A phenylalanine sits on one of our target's helices, and in the starting model the binder's first and third helices both lean on it. The target is centrosomal protein of 44 kDa from Acanthomorphata, possibly just one domain of it.

Here is its sequence: SAFLPIASFSLTTFSPPFAELLMTAGFELIGKTDLRFTDTLYKLLRDVFHYKPVLSKQQFFQLGFSQRKISFICDIINLVLQKHGQLRKVRGLLYSFDVELYVSVIIIINLSVFDDI

And here is our starting design, a 71-residue minibinder with three helices: PSVEELMPKIKKRLAKIKKRMAEEGSDSVSDSFRAAIADAAGEVFAKLADDDASEEEVRKALERLLKVLEN

Predicted structure:
């Protein structure tokens, strides 16, 4: 649903160094169906982030679970942001702008996800 | 305009779009506009991460993003 575009942006577009690391490690996210993308997402959350998701893959595709889905996507956003900070070669004045742009684009992609907060 | 001049303009436009969505609903911004923003922002992220990108290449990516945000 609406959460997959946010996850895709975070994992494939926001941080090119991290996206490269994931691809090199065998986590192929581009050009996948929703089901295959989500399978890979759960694998990388386990193997790269050592994160225990707040909802299962089955629950992710079900209607409902809005609070858990919001918490889940917020966790992904934060995990990627932390990893980006570790990998990114910072160009002085642009780092704070980079983070602000990331957050703004996530909101614009799907404001309705955050209306429930 | 310079990188430093483009950044506050981009921030201002992003804030206006977010305010419009908050006040008029998320449907006030089309899917094609959202996709264009994400694509242009992706190019900015790519240039900022590229060790070989010149200041001018970064500036052009920022200018293109601003143009998308302005329609």
């Amino acid at each position: 649903s609406a959460f997959l575009p946010i996850a895709s942006f975070s994992l494939t577009t926001f941080s090119p160094p991290f996206a490269e690391l994931l691809m090199t490690a065998g986590f192929e996210l581009i050009g996948k169906t929703d089901l295959r993308f989500t399978d890979t997402l759960y694998k990388l959350l386990r193997d790269v982030f050592h994160y225990k998701p707040v909802l299962s893959k089955q629950q992710f595709f079900q209607l409902g679970f809005s609070q858990r889905k919001i918490s889940f996507i917020c966790d992904i956003i934060n995990l990627v942001l932390q990893k980006h900070g570790q990998l990114r070669k910072v160009r002085g004045l642009l780092y704070s702008f980079d983070v602000e742009l990331y957050v703004s684009v996530i909101i614009i992609i799907n404001l309705s996800v955050f209306d429930d907060i | 305009p310079s990188v430093e001049e483009l950044m506050p303009k981009i921030k201002k436009r992003l804030a206006k779009i977010k305010k419009r969505m908050a006040e008029e609903g998320s449907d006030s911004v089309s899917d094609s506009f959202r996709a264009a923003i994400a694509d242009a922002a992706g190019e900015v992220f790519a240039k900022l991460a590229d060790d070989d990108a010149s200041e001018e290449e970064v500036r052009k990516a920022l200018e293109r993003l601003l143009k998308v945000l302005e329609n």

Every structure and outcome you will meet is computed, with no laboratory measurement behind it. We compare each variant with the best design so far.

## Val44 to tryptophan

We begin with p.Val44Trp in the binder's second helix, where valine rests against target Leu101. The variant is predicted to bind more weakly. It has no reliable pose, perhaps because the large indole ring needs more room than valine leaves.

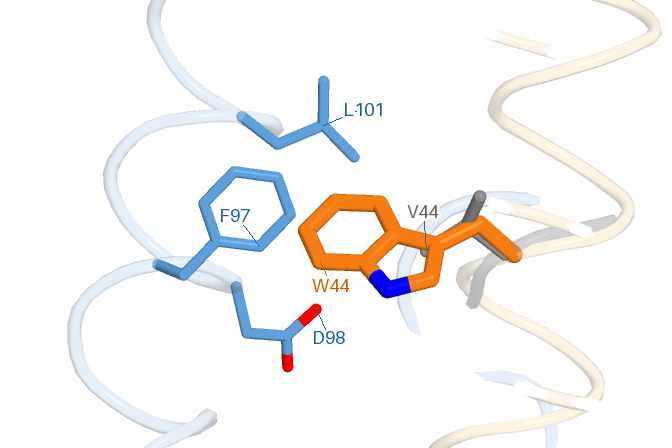
Here p.Val44Trp is overlaid on the earlier pose near target Phe97, Asp98 and Leu101, with the old side chain gray, the new one orange and target residues blue. Here and below, any dashes link polar atoms that lie close in one sampled model; some don't hold up in repeat predictions, and the text doesn't count them.

## Phe45 to histidine

Next door, p.Phe45His replaces a ring that touches target Phe9, Phe14, Asp98, Leu101 and Tyr102. This is computed to be unfavorable. Histidine keeps only Asp98, now with a hydrogen bond, and contacts shift elsewhere too. That bond probably cannot repay the lost hydrophobic packing.

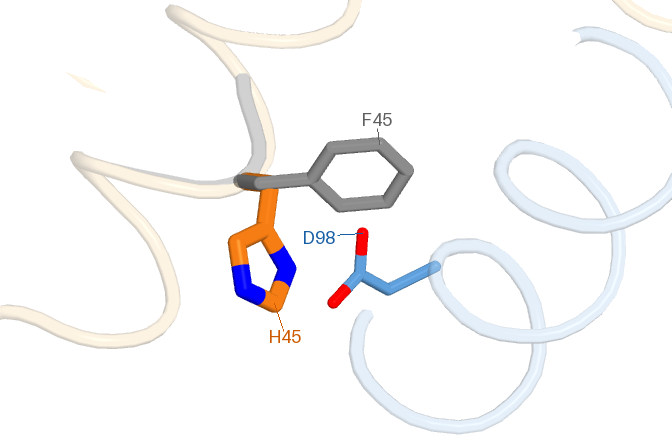
For p.Phe45His, the old binder is overlaid on the new pose beside target Asp98.

## Phe45 to tyrosine

With p.Phe45Tyr, we add a hydroxyl to that same ring in its largely hydrophobic pocket. Predicted binding is much weaker, and the placement becomes uncertain. The pocket may lack space or a partner for the hydroxyl.

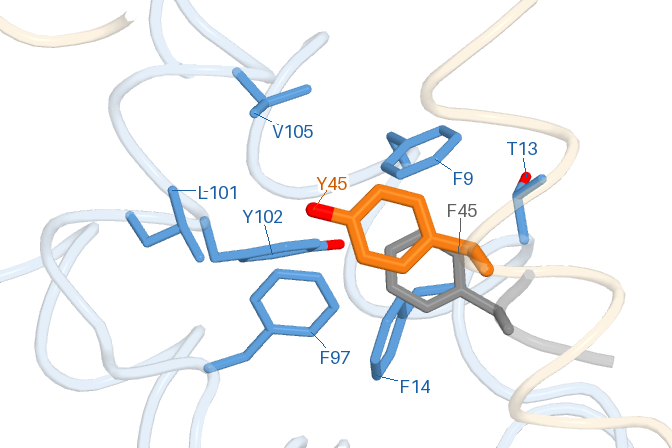
We see p.Phe45Tyr among target Phe9, Thr13, Phe14, Phe97, Leu101, Tyr102 and Val105.

## Ala46 to proline

The substitution p.Ala46Pro changes a second-helix residue that just grazes target Pro16. It is computed to be strongly unfavorable, with no dependable pose. Proline cannot donate a backbone hydrogen bond, so it may distort the helix right beside binder Phe45.

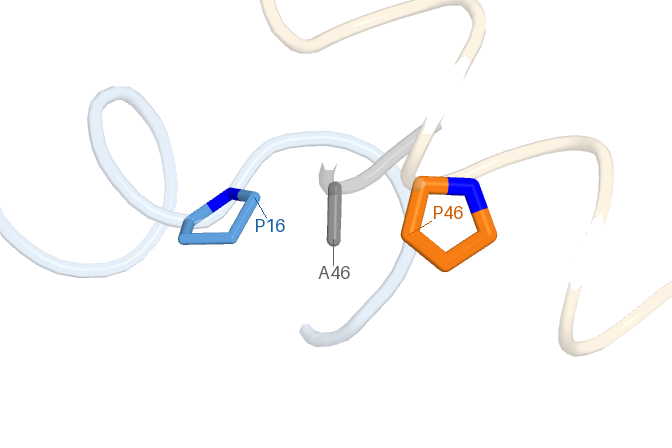
This is p.Ala46Pro beside target Pro16.

## Leu65 to glutamate

In the third helix, p.Leu65Glu replaces another partner of target Leu101. This variant is predicted to bind far more weakly and cannot be placed with confidence. Burying a charge against leucine is the likely cost.

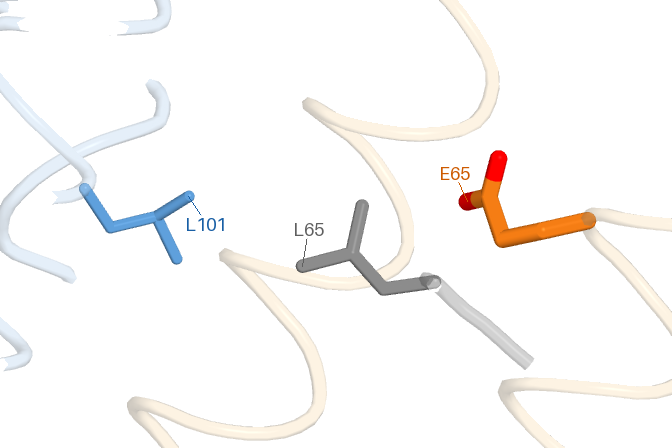
The earlier pose carries an overlay of p.Leu65Glu near target Leu101.

## Asp50 to glutamine

Now consider p.Asp50Gln, in the loop after the second helix, where aspartate has a backbone hydrogen bond with target Arg91. The computed effect is very unfavorable, and no trustworthy pose emerges. The contacts don't explain this, since glutamine offers the same backbone.

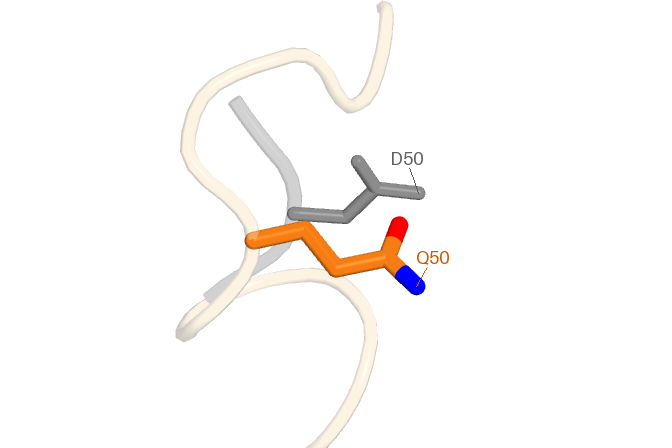
Overlaid on the earlier pose, p.Asp50Gln has no target residue close enough to draw.

## Ile10 to methionine

On the first helix, p.Ile10Met alters a residue lying against target Phe97. We get much weaker predicted binding and an uncertain pose. Both side chains are hydrophobic, so isoleucine's stiffer, branched shape may be what matters.

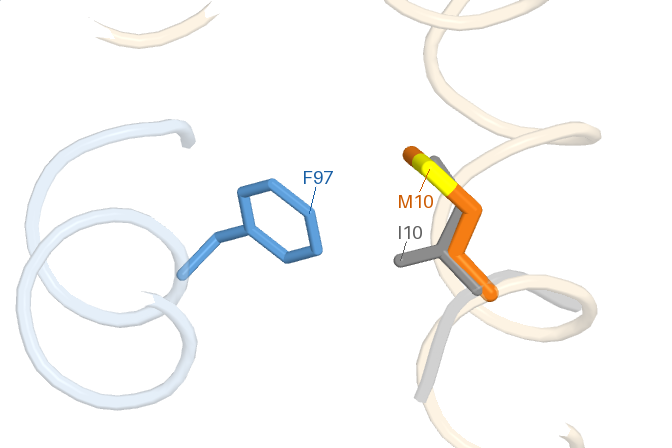
Here p.Ile10Met is set onto the earlier pose by target Phe97.

## Ala53 to leucine

Back in the loop, p.Ala53Leu enlarges a residue that only brushes target Arg91. The change is computed to be highly unfavorable. There is no reliable pose to inspect, but a larger side chain could crowd the loop's approach.

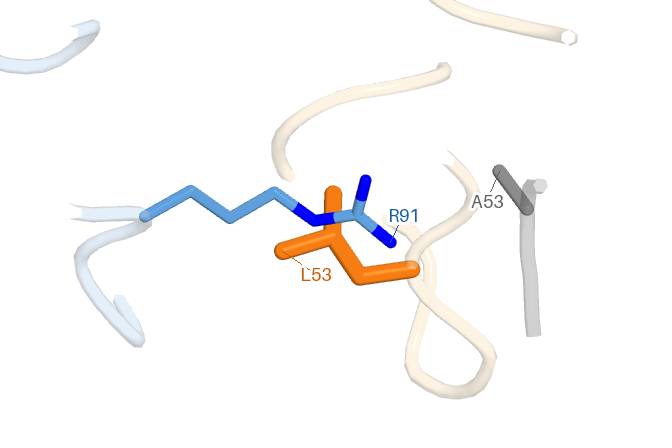
We see p.Ala53Leu overlaid on the earlier pose near target Arg91.

## Arg34 to phenylalanine

With p.Arg34Phe, we replace a second-helix arginine that hydrogen-bonds to the backbone of target Ile108 and lies against Ile109. The variant is predicted to bind much more weakly, without a settled pose. A broad, rigid ring may fit poorly against these isoleucines.

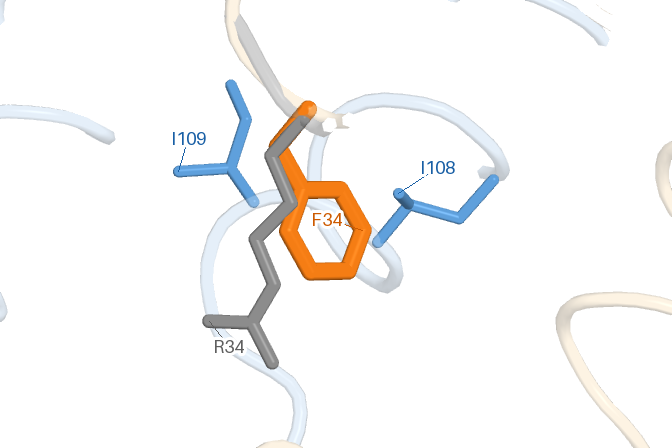
The earlier pose holds an overlay of p.Arg34Phe beside target Ile108 and Ile109.

## Phe45 to asparagine

The substitution p.Phe45Asn removes the ring lodged among target Phe9, Phe14, Asp98, Leu101 and Tyr102. Computation finds it strongly unfavorable and gives no credible pose. Like histidine and tyrosine, asparagine brings polarity to a pocket that seems to prefer plain hydrocarbon.

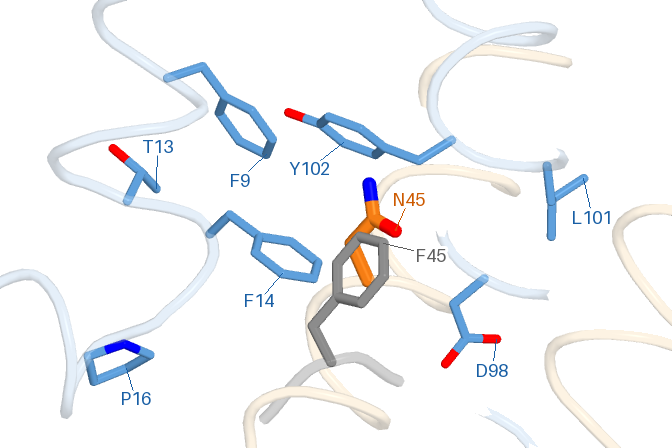
Here p.Phe45Asn appears with target Phe9, Thr13, Phe14, Pro16, Asp98, Leu101 and Tyr102.

## Arg34 to valine

In p.Arg34Val, we again replace the arginine that meets target Ile109 and the backbone of Ile108. This variant is predicted to bind far more tightly and becomes the best design so far.

Valine nestles against target Ile108, Ile109 and Ser112. Binder Met21 also gains target Ser112, and binder Phe45 gains target Pro16, while the salt bridge from binder Asp51 to target Lys89 disappears. A compact hydrophobic group probably lets the helices sit closer than arginine or phenylalanine does.

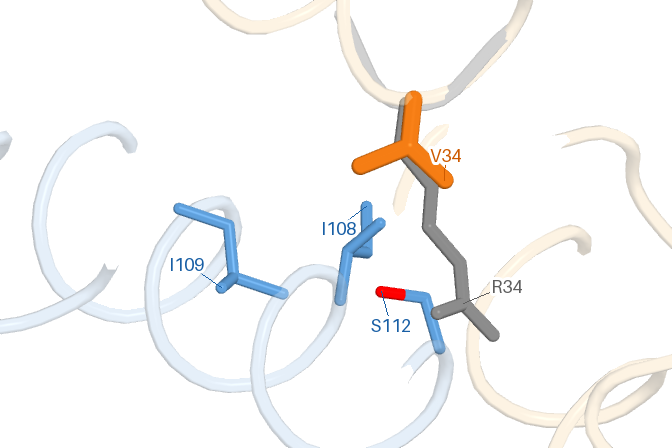
This is p.Arg34Val with target Ile108, Ile109 and Ser112.

## Ala53 to arginine

Carrying Val34 forward, we try p.Ala53Arg at the loop alanine that skims target Arg91. Predicted binding weakens sharply, and the pose is unresolved. As with leucine, bulk is a plausible cause, and here like charges may also repel.

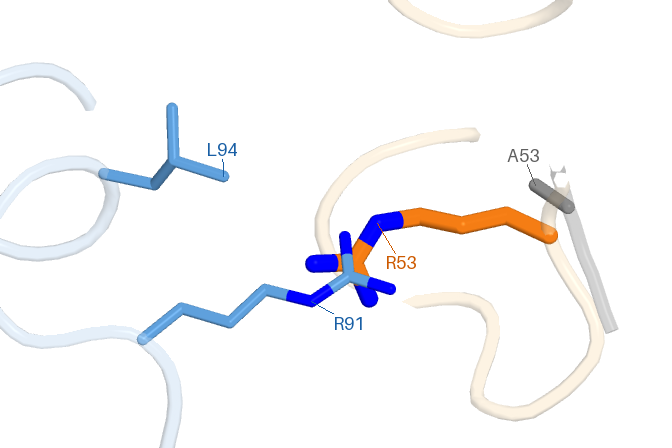
We see p.Ala53Arg placed on the earlier pose near target Arg91 and Leu94.

## Val34 to tyrosine

Next, p.Val34Tyr exchanges the valine touching target Ile108, Ile109 and Ser112. It is computed to be very unfavorable, with no convincing pose. Together with phenylalanine, this suggests that aromatic rings are too bulky here.

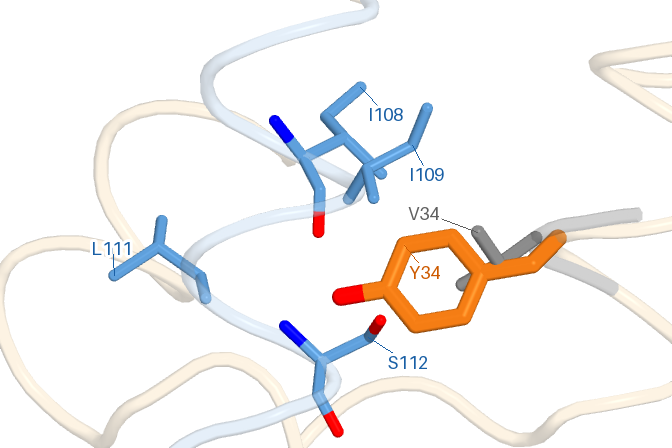
Overlaid on the earlier pose, p.Val34Tyr appears by target Ile108, Ile109, Leu111 and Ser112.

## Ala49 to aspartate

At the end of the second helix, p.Ala49Asp changes a residue resting on target Pro16 and Pro17. The variant is predicted to bind much more weakly, and its placement is unreliable. Proline rings offer a carboxylate little to compensate for lost water.

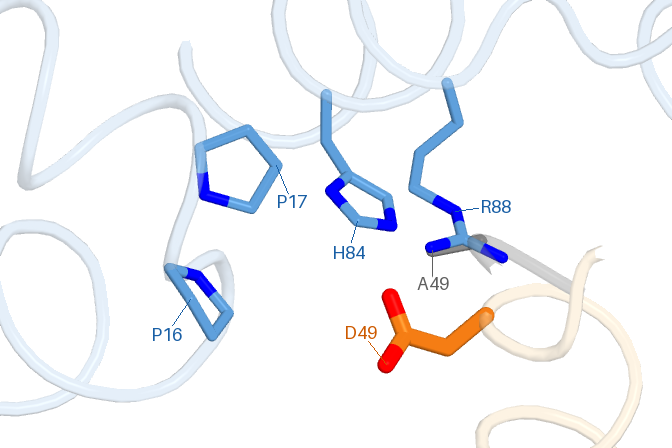
Here p.Ala49Asp is drawn with target Pro16, Pro17, His84 and Arg88.

## Leu14 to alanine

With p.Leu14Ala, we shorten a first-helix side chain that meets target Ser104. The computed result is strongly unfavorable, with no secure pose. Leucine may fill space that supports both the interface and the binder's own core.

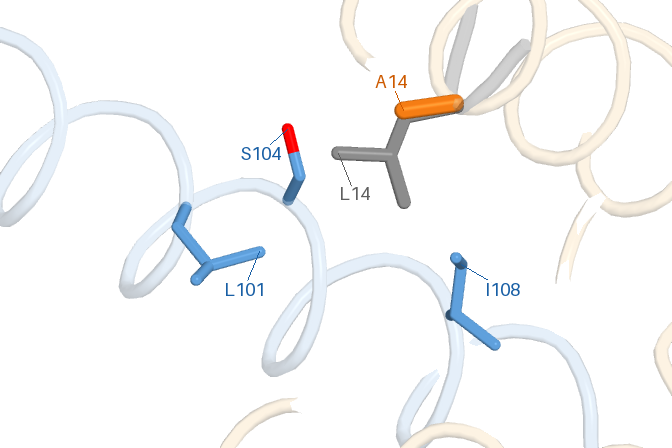
We see p.Leu14Ala overlaid on the earlier pose near target Leu101, Ser104 and Ile108.

## Phe45 to histidine, with Val34

We revisit p.Phe45His, now that the ring touches target Thr13 and Pro16 as well as its original partners. This time, predicted binding is far weaker. Histidine again contacts only target Asp98, with a hydrogen bond, and binder Ala49 loses target Pro16. The larger penalty may reflect having more packing to lose.

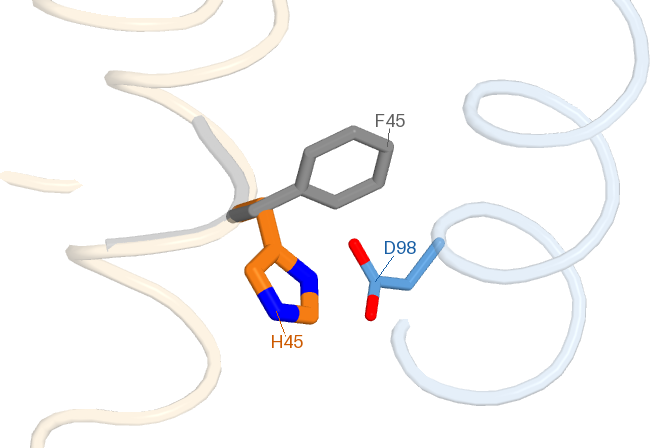
The old binder is overlaid on the new p.Phe45His pose beside target Asp98.

## Met21 to leucine

In the first helix, p.Met21Leu replaces a methionine lying against target Ile108, Leu111 and Ser112. The substitution is computed to be favorable, giving a new best design so far. Leucine keeps the same partners, while binder Val34 loses target Ser112. The contacts don't explain the gain, though leucine's lower flexibility could help.

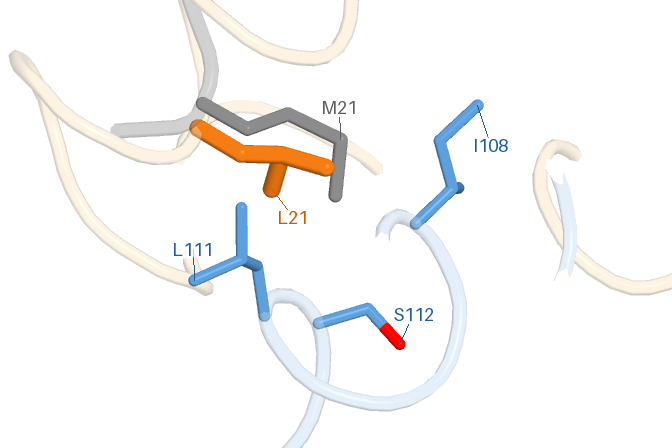
This is p.Met21Leu with target Ile108, Leu111 and Ser112.

## Met7 to tryptophan

With Leu21 and Val34 in place, p.Met7Trp changes a first-helix residue touching target Leu94 and Phe97. The variant is predicted to bind more tightly, and we keep it.

Tryptophan gives up Leu94 but spans target Phe97, Glu100 and Leu101. Binder Ile10 and Lys11 leave target Phe97, while binder Val3 reaches target Tyr95, and binder Lys47 and Leu48 meet target Arg91. The broad ring probably covers this patch better, although the surrounding rearrangement may contribute.

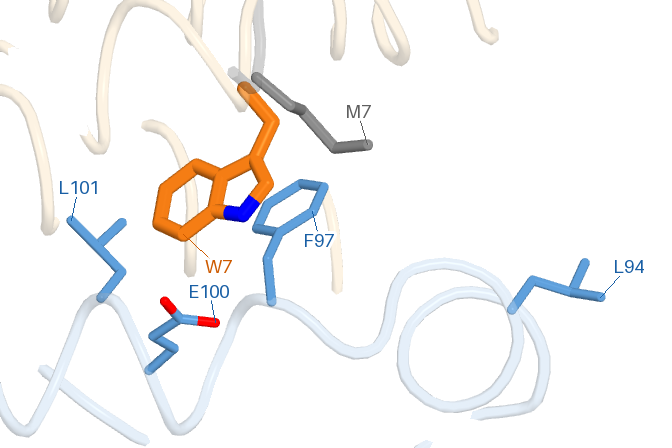
Here p.Met7Trp is drawn with target Leu94, Phe97, Glu100 and Leu101.

## What this target wants

The best design overall combines p.Met7Trp, p.Met21Leu and p.Arg34Val. It has a confidently modelled interface and is predicted to bind far more tightly than the starting design.

Its sequence is: PSVEELWPKIKKRLAKIKKRLAEEGSDSVSDSFVAAIADAAGEVFAKLADDDASEEEVRKALERLLKVLEN

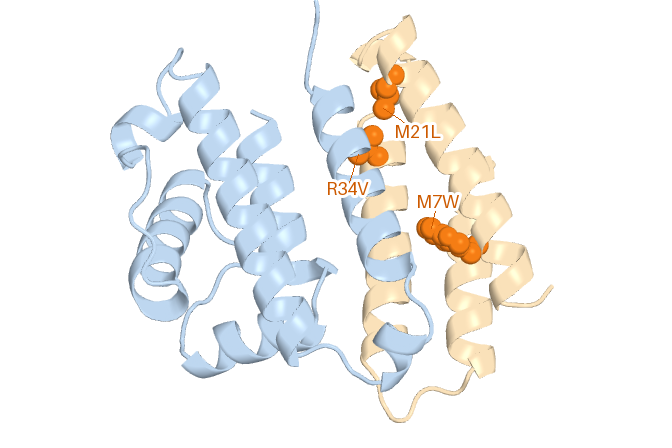
In the whole final complex, the target is pale blue and the binder pale orange, with orange spheres marking the side chains that differ from the start.

The predictions favor a mostly hydrophobic face, with each side chain sized to its spot. Binder Phe45 fills the pocket around target Phe9, Phe14, Leu101 and Tyr102, and every more polar replacement tried is computed to be unfavorable. Binder Trp7 covers target Phe97 and Leu101, with binder Val44 and Leu65 also against Leu101. Around target Ile108, the preference is for aliphatic residues: binder Val34 and Leu21, with Leu14 nearby.

Polar contacts border this face, including binder Lys11 with target Glu100, binder Lys18 with target Ser104, and backbone hydrogen bonds to target Arg91, though their individual value is untested.

On the binder, the predictions favor keeping Ile10, Asp50 and the small alanines at 49 and 53. They argue against aromatic rings at 34, tryptophan at 44, proline at 46, shortening Leu14, and negative charge at 49 or 65, where the target presents hydrocarbon.